Client: The target is the (S)-ureidoglycine aminohydrolase cupin domain-containing protein from Pseudomonas.

Target sequence: MSLGIDSVIDFAASPAQPLVETIDHGDLLSPPYQARTWVHYQDPSGAFVAGVWEAGSCVEKFVAEHEEFCQILQGTVRLTDEQGEAKEFGPGSQFTIAAGFRGLWENLGTVRKAYVTWAAP

Starting minibinder: MSEEEIRFLLRLASRSIRGGNFSFPAALFALYRLLEAEEMSEEDRREAERLLRRFIEKYRHTMGASEEILRDPEAMAEHLRRFYREFAEKVLPQ

The predicted pose of the binder on its target:
């Protein structure tokens, strides 16, 4: 039995509403910030998640526990490793973060991104 | 639910709670699935409860959870089930 066209999710037409959070935790190096997370798809195992994330300026310690794909739709993200080497990604950029990466995640202004995360078995 | 699936869900929850805000949906899902498990070793049950407490503590504000429920495993479980059902209805695609 195959899945039909309704299994093909158009994020723009999705009825999903965002989870709205104020982020204020011990790994945060900046003032608290608001984040909105849309989950447009999560597979039956729970390991594969795709959607959109939007959040204000922030700097936080970041440990990638999952494989992640990001496409930046608005704003700029800076990722800095433990040696202080950094990459910046502005609107239209695409990148992956391998599980195991450690460093800093920075939103330079308000950032909006499409994301996919996958938790390997 | 098999022992292998339970262990996967425990790892998924643990890693997702550590992964910060970017992994909230995976952690929520994993904990909900663990609450649905009918049989679980005592060791795995204790781990699931520990992870549930850590998750609710970390996201208390987001989940609208009072400090009182953190002392009552059954209240924590019921709060997460209620939150997940509302989350799935409003946030997840159908």
């Amino acid at each position: 039995m195959s899945l039909g066209i309704d299994s093909v999710i158009d994020f723009a037409a999705s009825p999903a509403q965002p989870l709205v959070e104020t982020i204020d935790h011990g790994d945060l190096l900046s003032p608290p910030y608001q984040a909105r997370t849309w989950v447009h798809y999560q597979d039956p195992s729970g390991a594969f998640v795709a959607g959109v994330w939007e959040a204000g300026s922030c700097v936080e310690k970041f440990v990638a526990e999952h494989e992640e794909f990001c496409q930046i739709l608005q704003g700029t993200v800076r990722l800095t490793d433990e040696q202080g080497e950094a990459k910046e990604f502005g609107p239209g950029s695409q990148f992956t973060i391998a599980a195991g990466f450690r460093g800093l995640w920075e939103n330079l202004g308000t950032v909006r991104k499409a994301y996919v995360t996958w938790a390997a078995p | 639910m098999s022992e292998e699936e339970i262990r996967f869900l425990l790892r998924l929850a643990s890693r997702s709670i550590r992964g910060g805000n970017f992994s909230f949906p995976a952690a929520l899902f994993a904990l909900y699935r663990l609450l649905e498990a009918e049989e679980m070793s005592e060791e795995d049950r204790r781990e699931a409860e520990r992870l549930l407490r850590r998750f609710i503590e970390k996201y208390r504000h987001t989940m609208g959870a009072s400090e009182e429920i953190l002392r009552d495993p059954e209240a924590m479980a019921e709060h997460l089930r209620r939150f997940y059902r509302e989350f799935a209805e409003k946030v997840l695609p159908q």

Consultant: Every structure and binding outcome here comes from computation rather than experiment.

Client: What does N21H/F22N do to the binder?

Consultant: It is expected to be a much stronger binder, and becomes the parent sequence. In this binder loop, Phe22 originally lies against the target's Trp53, Phe62 and Trp105, while Asn21 hardly engages. His21 takes over that aromatic cluster and hydrogen-bonds to the target's Glu60 and Lys113. Asn22 also bonds to Lys113 and rests against the target's Tyr115. The pair seems to satisfy both the aromatic and the polar groups of this site, though neither mutation can be credited alone.

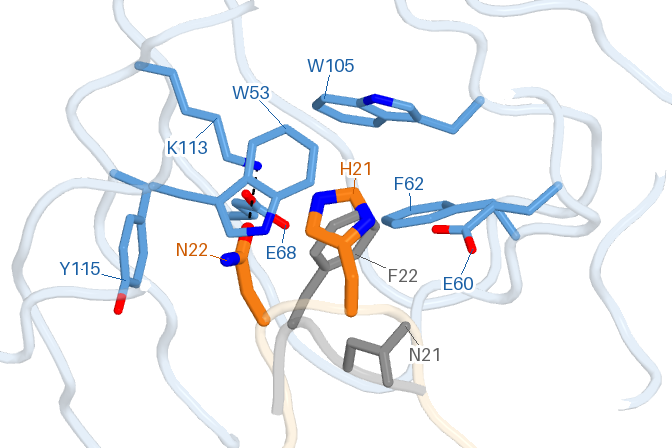
N21H/F22N, with old side chains in gray, new ones in orange and target residues in blue, including Trp53, Glu60, Phe62, Trp105 and Lys113. Dashes in these pictures mark polar contacts in a single prediction; the discussion ignores those that don't recur across predictions.

Client: How about S16A/K90R?

Consultant: That variant ranks worse. Ser16, in the binder's first helix, hydrogen-bonds to the target's His66, and alanine has no hydroxyl to do so. Arg90 keeps the bond that Lys90 makes to the target's Gln17, which runs between backbones and needs no particular side chain. The lost serine bond is the likelier cause, although the mutations come together.

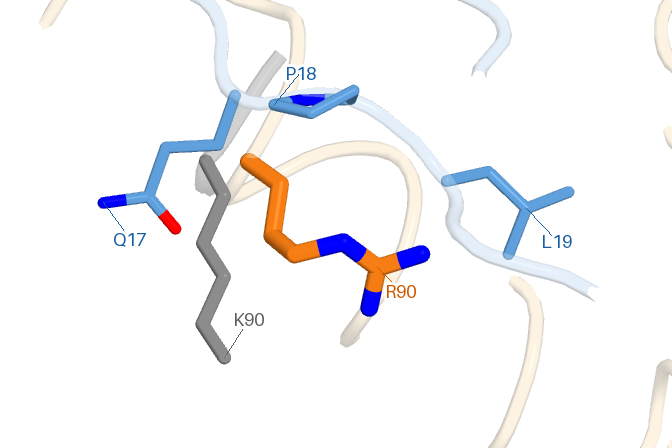
K90R beside the target's Gln17, Pro18 and Leu19.

Client: And V91Y, in the binder's fifth helix?

Consultant: It is predicted to be neutral, so the valine stays. Val91 touches the target's Val39, whereas tyrosine lies along target residues Ala16, Gln17 and Pro18 and hydrogen-bonds to the Gln17 backbone. One set of contacts apparently substitutes for the other.

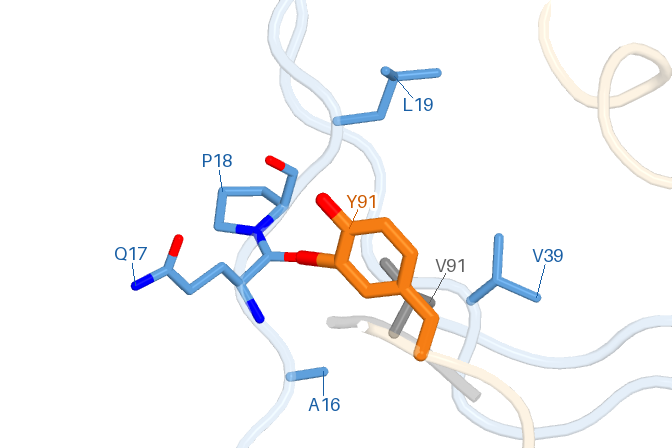
V91Y with the target's Ala16, Gln17, Pro18, Leu19 and Val39.

Client: What happens with L12F?

Consultant: Predicted affinity is much lower. Leu12, in the first helix, fits against Gly46 and Ala47 in a target loop. Phenylalanine retains Gly46 but leaves Ala47 for the target's His66 and Ala119. The contacts alone don't explain so large a drop, but a rigid ring may fit this spot less well than leucine.

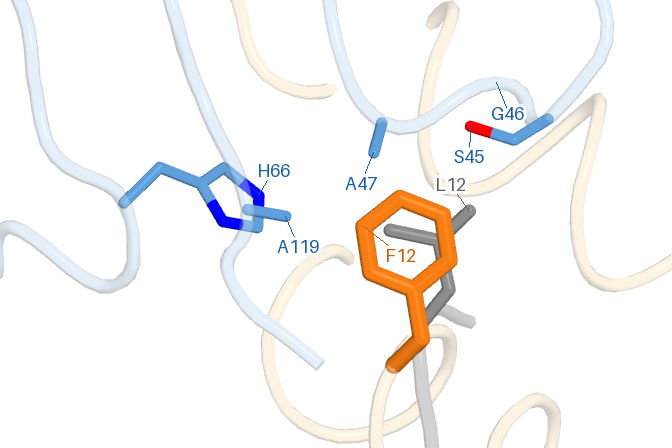
L12F among the target's Gly46, Ala47, His66 and Ala119.

Client: Where does H21V/T62R land?

Consultant: It ranks far worse. The complex cannot be modelled with confidence, so there are no new contacts to read. Valine lacks the ring and nitrogens with which His21 engages the target's aromatic cluster, Glu60 and Lys113. Arginine is much longer than Thr62, which sits in the binder's third helix against the target's Leu19 and Glu21. Either mutation could be responsible.

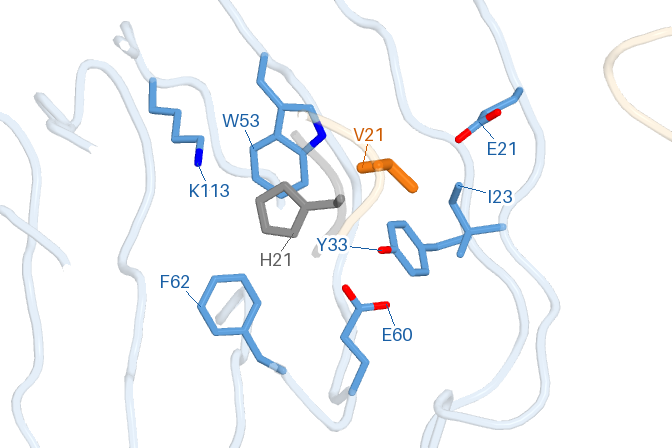
H21V with the target's Trp53, Glu60, Phe62 and Lys113.

Client: What about F87R?

Consultant: It is expected to be a weaker binder. Phe87, in the fifth helix, covers the target's Leu19, while arginine finds no lasting partner on the target. The binder's Phe24 and Val91 pick up contacts, but these apparently don't make up for replacing a hydrophobic ring with a charge beside a leucine.

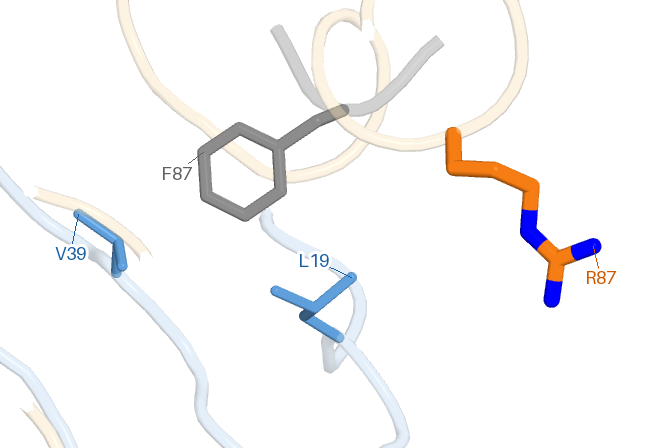
F87R near the target's Leu19 and Val39.

Client: How does F24W/A26N compare?

Consultant: Predicted affinity is about the same, and the parent sequence stands. Both positions are in the binder's second helix. Trp24 keeps phenylalanine's contact with the target's Leu19 and extends to Thr37. Asn26 hydrogen-bonds to the target backbone at Gly46 and Ala47, where alanine contributes little. However, the binder's Phe87 loses touch with Leu19, so gains and losses may cancel.

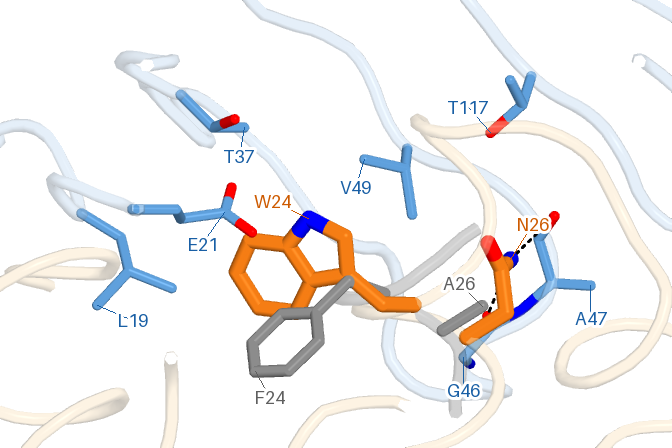
F24W/A26N with the target's Leu19, Thr37, Gly46 and Ala47.

Client: What is the effect of L12T?

Consultant: The mutation is predicted to be strongly deleterious. Threonine, shorter and more polar, gives up leucine's contacts with the target's Gly46 and Ala47 and only grazes Ala119. Taken with L12F, this suggests that the position needs a hydrophobic side chain of about leucine's size and shape.

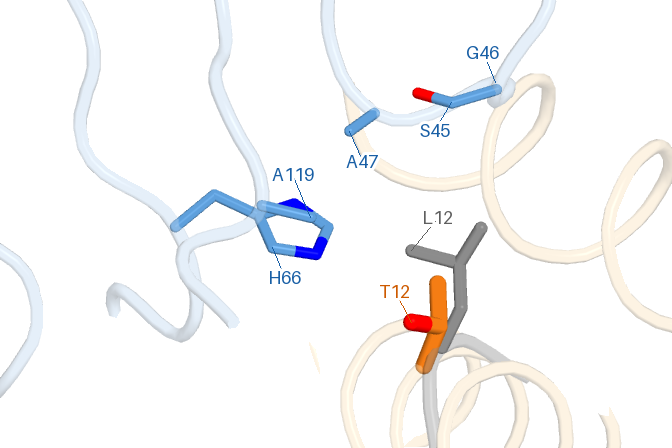
L12T near the target's Gly46, Ala47 and Ala119.

Client: And F29Y?

Consultant: It ranks level with the parent sequence and is not kept. In the second helix, either ring lies against the target's Gln42, Ser45 and Gly46. Tyrosine adds a hydrogen bond to the backbone of the target's Pro44, but such a bond may do little more than replace one to water.

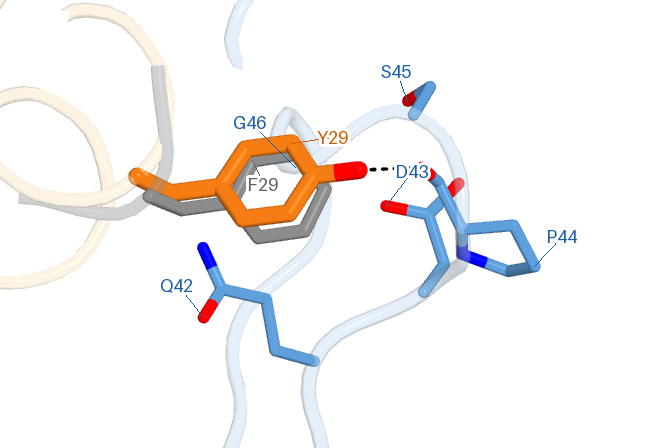
F29Y beside the target's Gln42, Pro44, Ser45 and Gly46.

Client: What comes of T62Y?

Consultant: This variant is expected to be a far weaker binder. Tyrosine preserves threonine's contacts with the target's Leu19 and Glu21 and adds Val20, so the contacts don't account for the result. Bulk against this target strand may be unwelcome, which would also fit the variant carrying T62R.

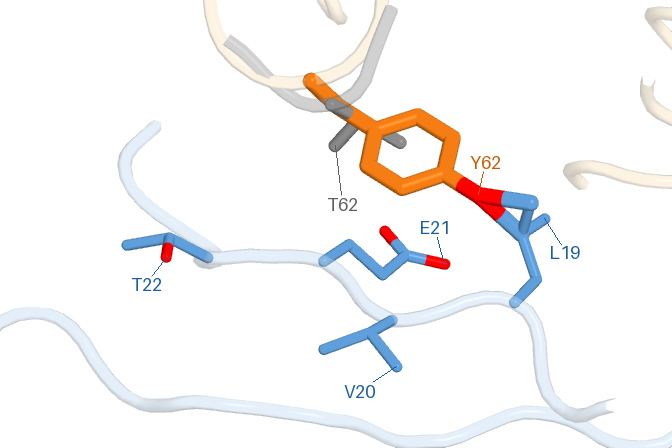
T62Y along the target's Leu19, Val20, Glu21 and Thr22.

Client: How does F8Y/N22G fare?

Consultant: Its predicted affinity is lower. In the first helix, Tyr8 hydrogen-bonds to both the backbone and side chain of the target's Ser45, which Phe8 only brushes. Glycine, though, loses Asn22's bond to the target's Lys113 and its contact with Tyr115, and may loosen the binder loop. That loss plausibly outweighs the new bonds, but the two effects aren't separated.

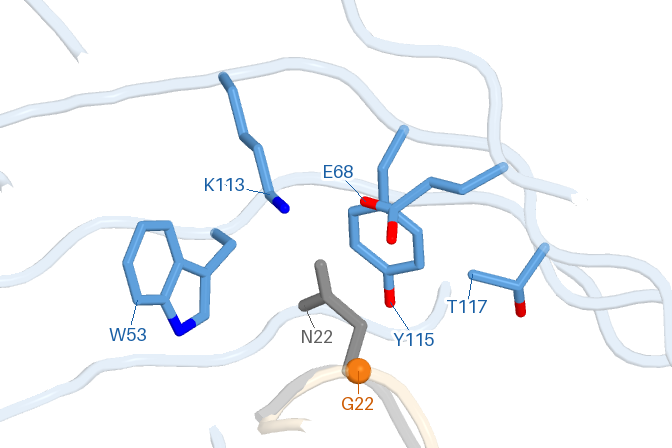
N22G with the target's Trp53, Lys113, Tyr115 and Thr117.

Client: What about R18Y/P25H?

Consultant: The pair is predicted to be deleterious. Arg18, in the first helix, forms a salt bridge with the target's Glu65, while uncharged tyrosine holds no consistent contact. In the second helix, His25 keeps proline's contact with the target's Val39 and adds Leu19 and Thr37, but drops the backbone hydrogen bond to Gln42. The binder's Arg15 also loses its bonds to the target backbone at Glu65 and Ala120. Any of these polar losses could contribute.

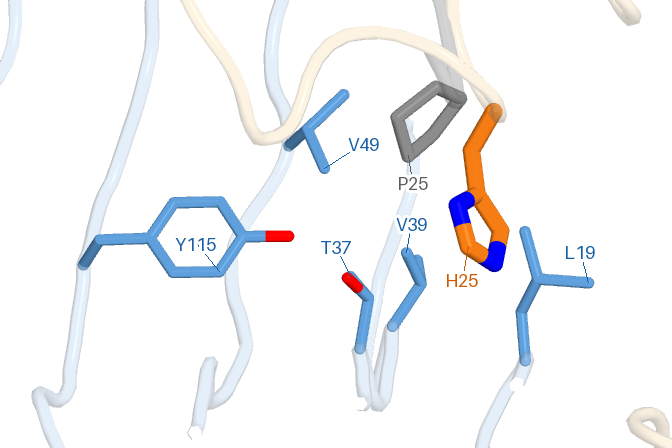
P25H with the target's Leu19, Thr37, Val39 and Val49.

Client: And L9Y?

Consultant: It ranks better and is carried forward as the parent sequence. Leu9, in the first helix, scarcely reaches the target's Ser45, whereas tyrosine hydrogen-bonds to that residue's backbone. Elsewhere, the binder's Thr62 bonds to the target's Glu21 and Val91 meets the target's Leu19, while Leu12 slips off Gly46. Tyrosine's reach and hydroxyl probably help, though these shifts may play a part.

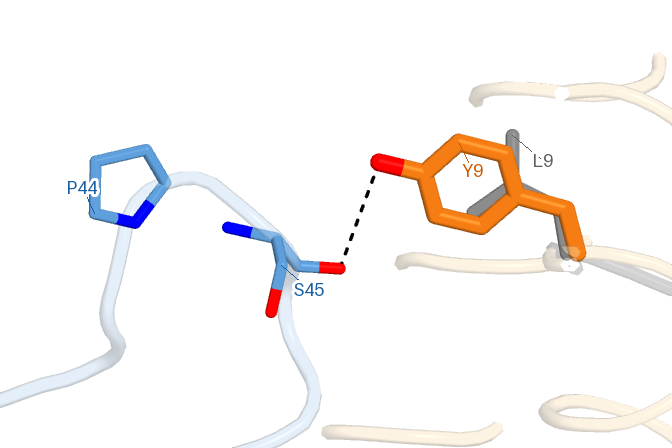
L9Y beside the target's Pro44 and Ser45.

Client: What does G19V/H21Y give?

Consultant: Predicted affinity is far lower. Tyr21 sits against the target's Glu21 and Ile23, abandoning histidine's place in the aromatic cluster and its bonds to Glu60 and Lys113. Val19 adds a contact with the target's Glu65, but the binder's Gly20 loses its backbone bond to the target's Val63, and Asn22 trades Lys113 for Glu68. Tyrosine may be too broad for the site, or valine may distort a loop that relies on glycine's flexibility.

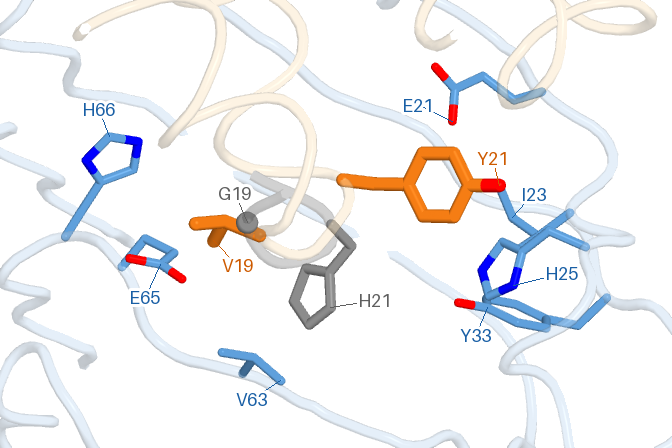
G19V/H21Y with the target's Glu21, Ile23, Val63 and Glu65.

Client: How about H21R?

Consultant: This mutation is predicted to be beneficial, and joins the parent sequence. Arginine keeps the contacts with the target's Trp53, Phe62 and Trp105, and exchanges histidine's hydrogen bonds for a salt bridge to Glu68. Its flat, positive tip on a flexible stem likely suits aromatic rings with an acid nearby, enough to offset the target's positive Lys113 close by. The binder's Asn22 also meets Trp53, and the third helix shifts its contacts toward the target's Thr22 and His25.

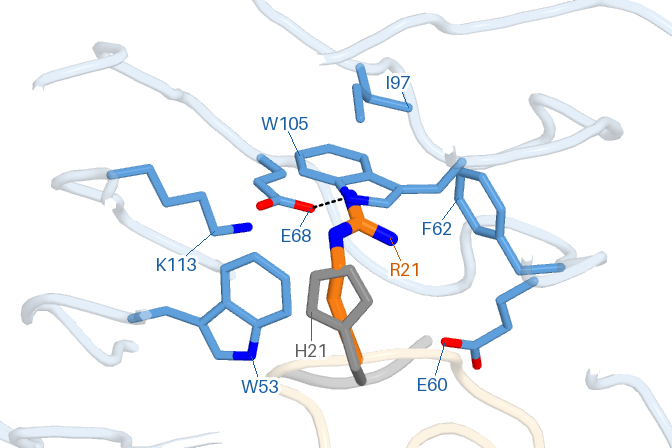
H21R among the target's Trp53, Phe62, Glu68, Trp105 and Lys113.

Client: What happens with S23M?

Consultant: It ranks worse. Ser23, in the second helix, makes little contact, while methionine presses against the target's His66 and Thr117. Meanwhile the binder's Leu12 leaves the target's Ala47, and Arg15 loses its bond to the Glu65 backbone and its contact with Ala119. The larger side chain may nudge the first helix out of position.

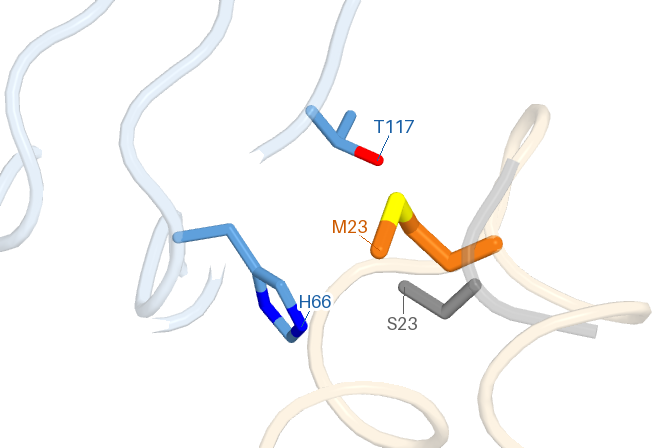
S23M beside the target's His66 and Thr117.

Client: And R15Q?

Consultant: It is expected to be a much weaker binder. From the first helix, Arg15 hydrogen-bonds to the target backbone at Glu65 and Ala120 and lies against Ala119. Glutamine, shorter and uncharged, keeps none of these interactions. The binder's Arg21 also loses the target's Trp53, Phe62 and Glu68, suggesting that Arg15 helps hold the neighboring loop in place.

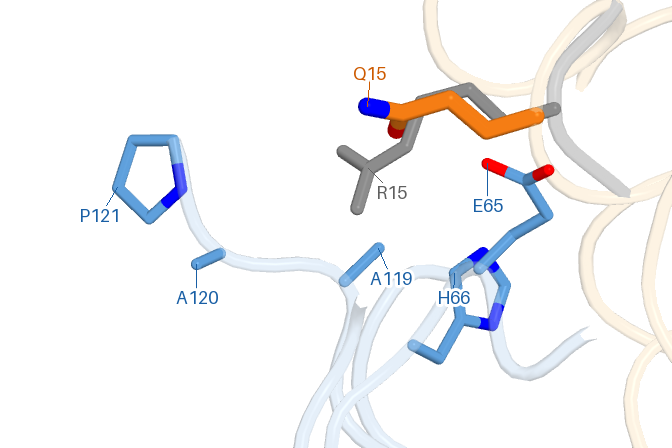
R15Q near the target's Glu65, His66, Ala119 and Ala120.

Client: Which design is best overall?

Consultant: The one with L9Y/N21R/F22N relative to the start. It ranks far better than the starting minibinder, and its interface is modelled with confidence.

Its sequence is: MSEEEIRFYLRLASRSIRGGRNSFPAALFALYRLLEAEEMSEEDRREAERLLRRFIEKYRHTMGASEEILRDPEAMAEHLRRFYREFAEKVLPQ

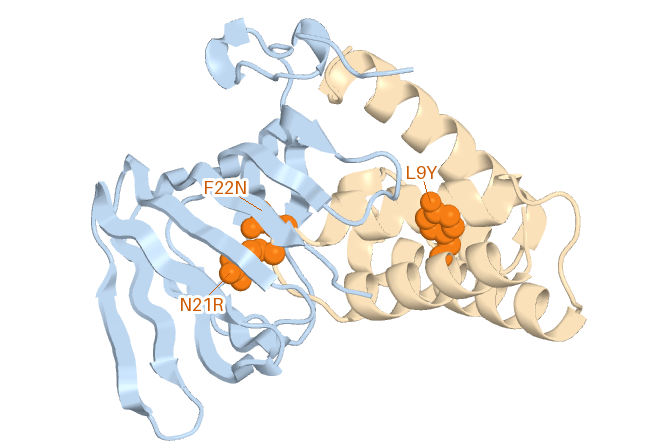
The final complex, with the target in pale blue, the binder in pale orange and the side chains that differ from the start as orange spheres.

Client: So what does this target want from a binder?

Consultant: The predictions favor arginine at binder position 21, with histidine next best, set into the target's Trp53, Phe62 and Trp105 cluster and paired with a nearby glutamate. Beside it, they favor Asn22 bonding to the target's Lys113.

In the binder's first helix, they favor arginine at 15 to bridge two target loops, leucine at 12 against the target's Ala47, and tyrosine at 9 to reach the Ser45 backbone. Ser16 and Arg18, partners of the target's His66 and Glu65, look worth keeping, though each is only changed alongside another mutation. The target's Leu19 and Val39 appear to suit hydrophobic cover from binder positions 24, 25, 87 and 91. Positions 29 and 91 accept tyrosine without predicted gain.

The predictions disfavor shortening Arg15, putting phenylalanine or threonine at 12, placing a charge at 87, and adding bulk at 23 or 62. Variants with valine or tyrosine at 21, or glycine at 22, also rank worse, although each carries a second mutation. Extra contacts alone don't ensure higher predicted affinity, especially when they come at the expense of those made by binder positions 12, 15 and 21.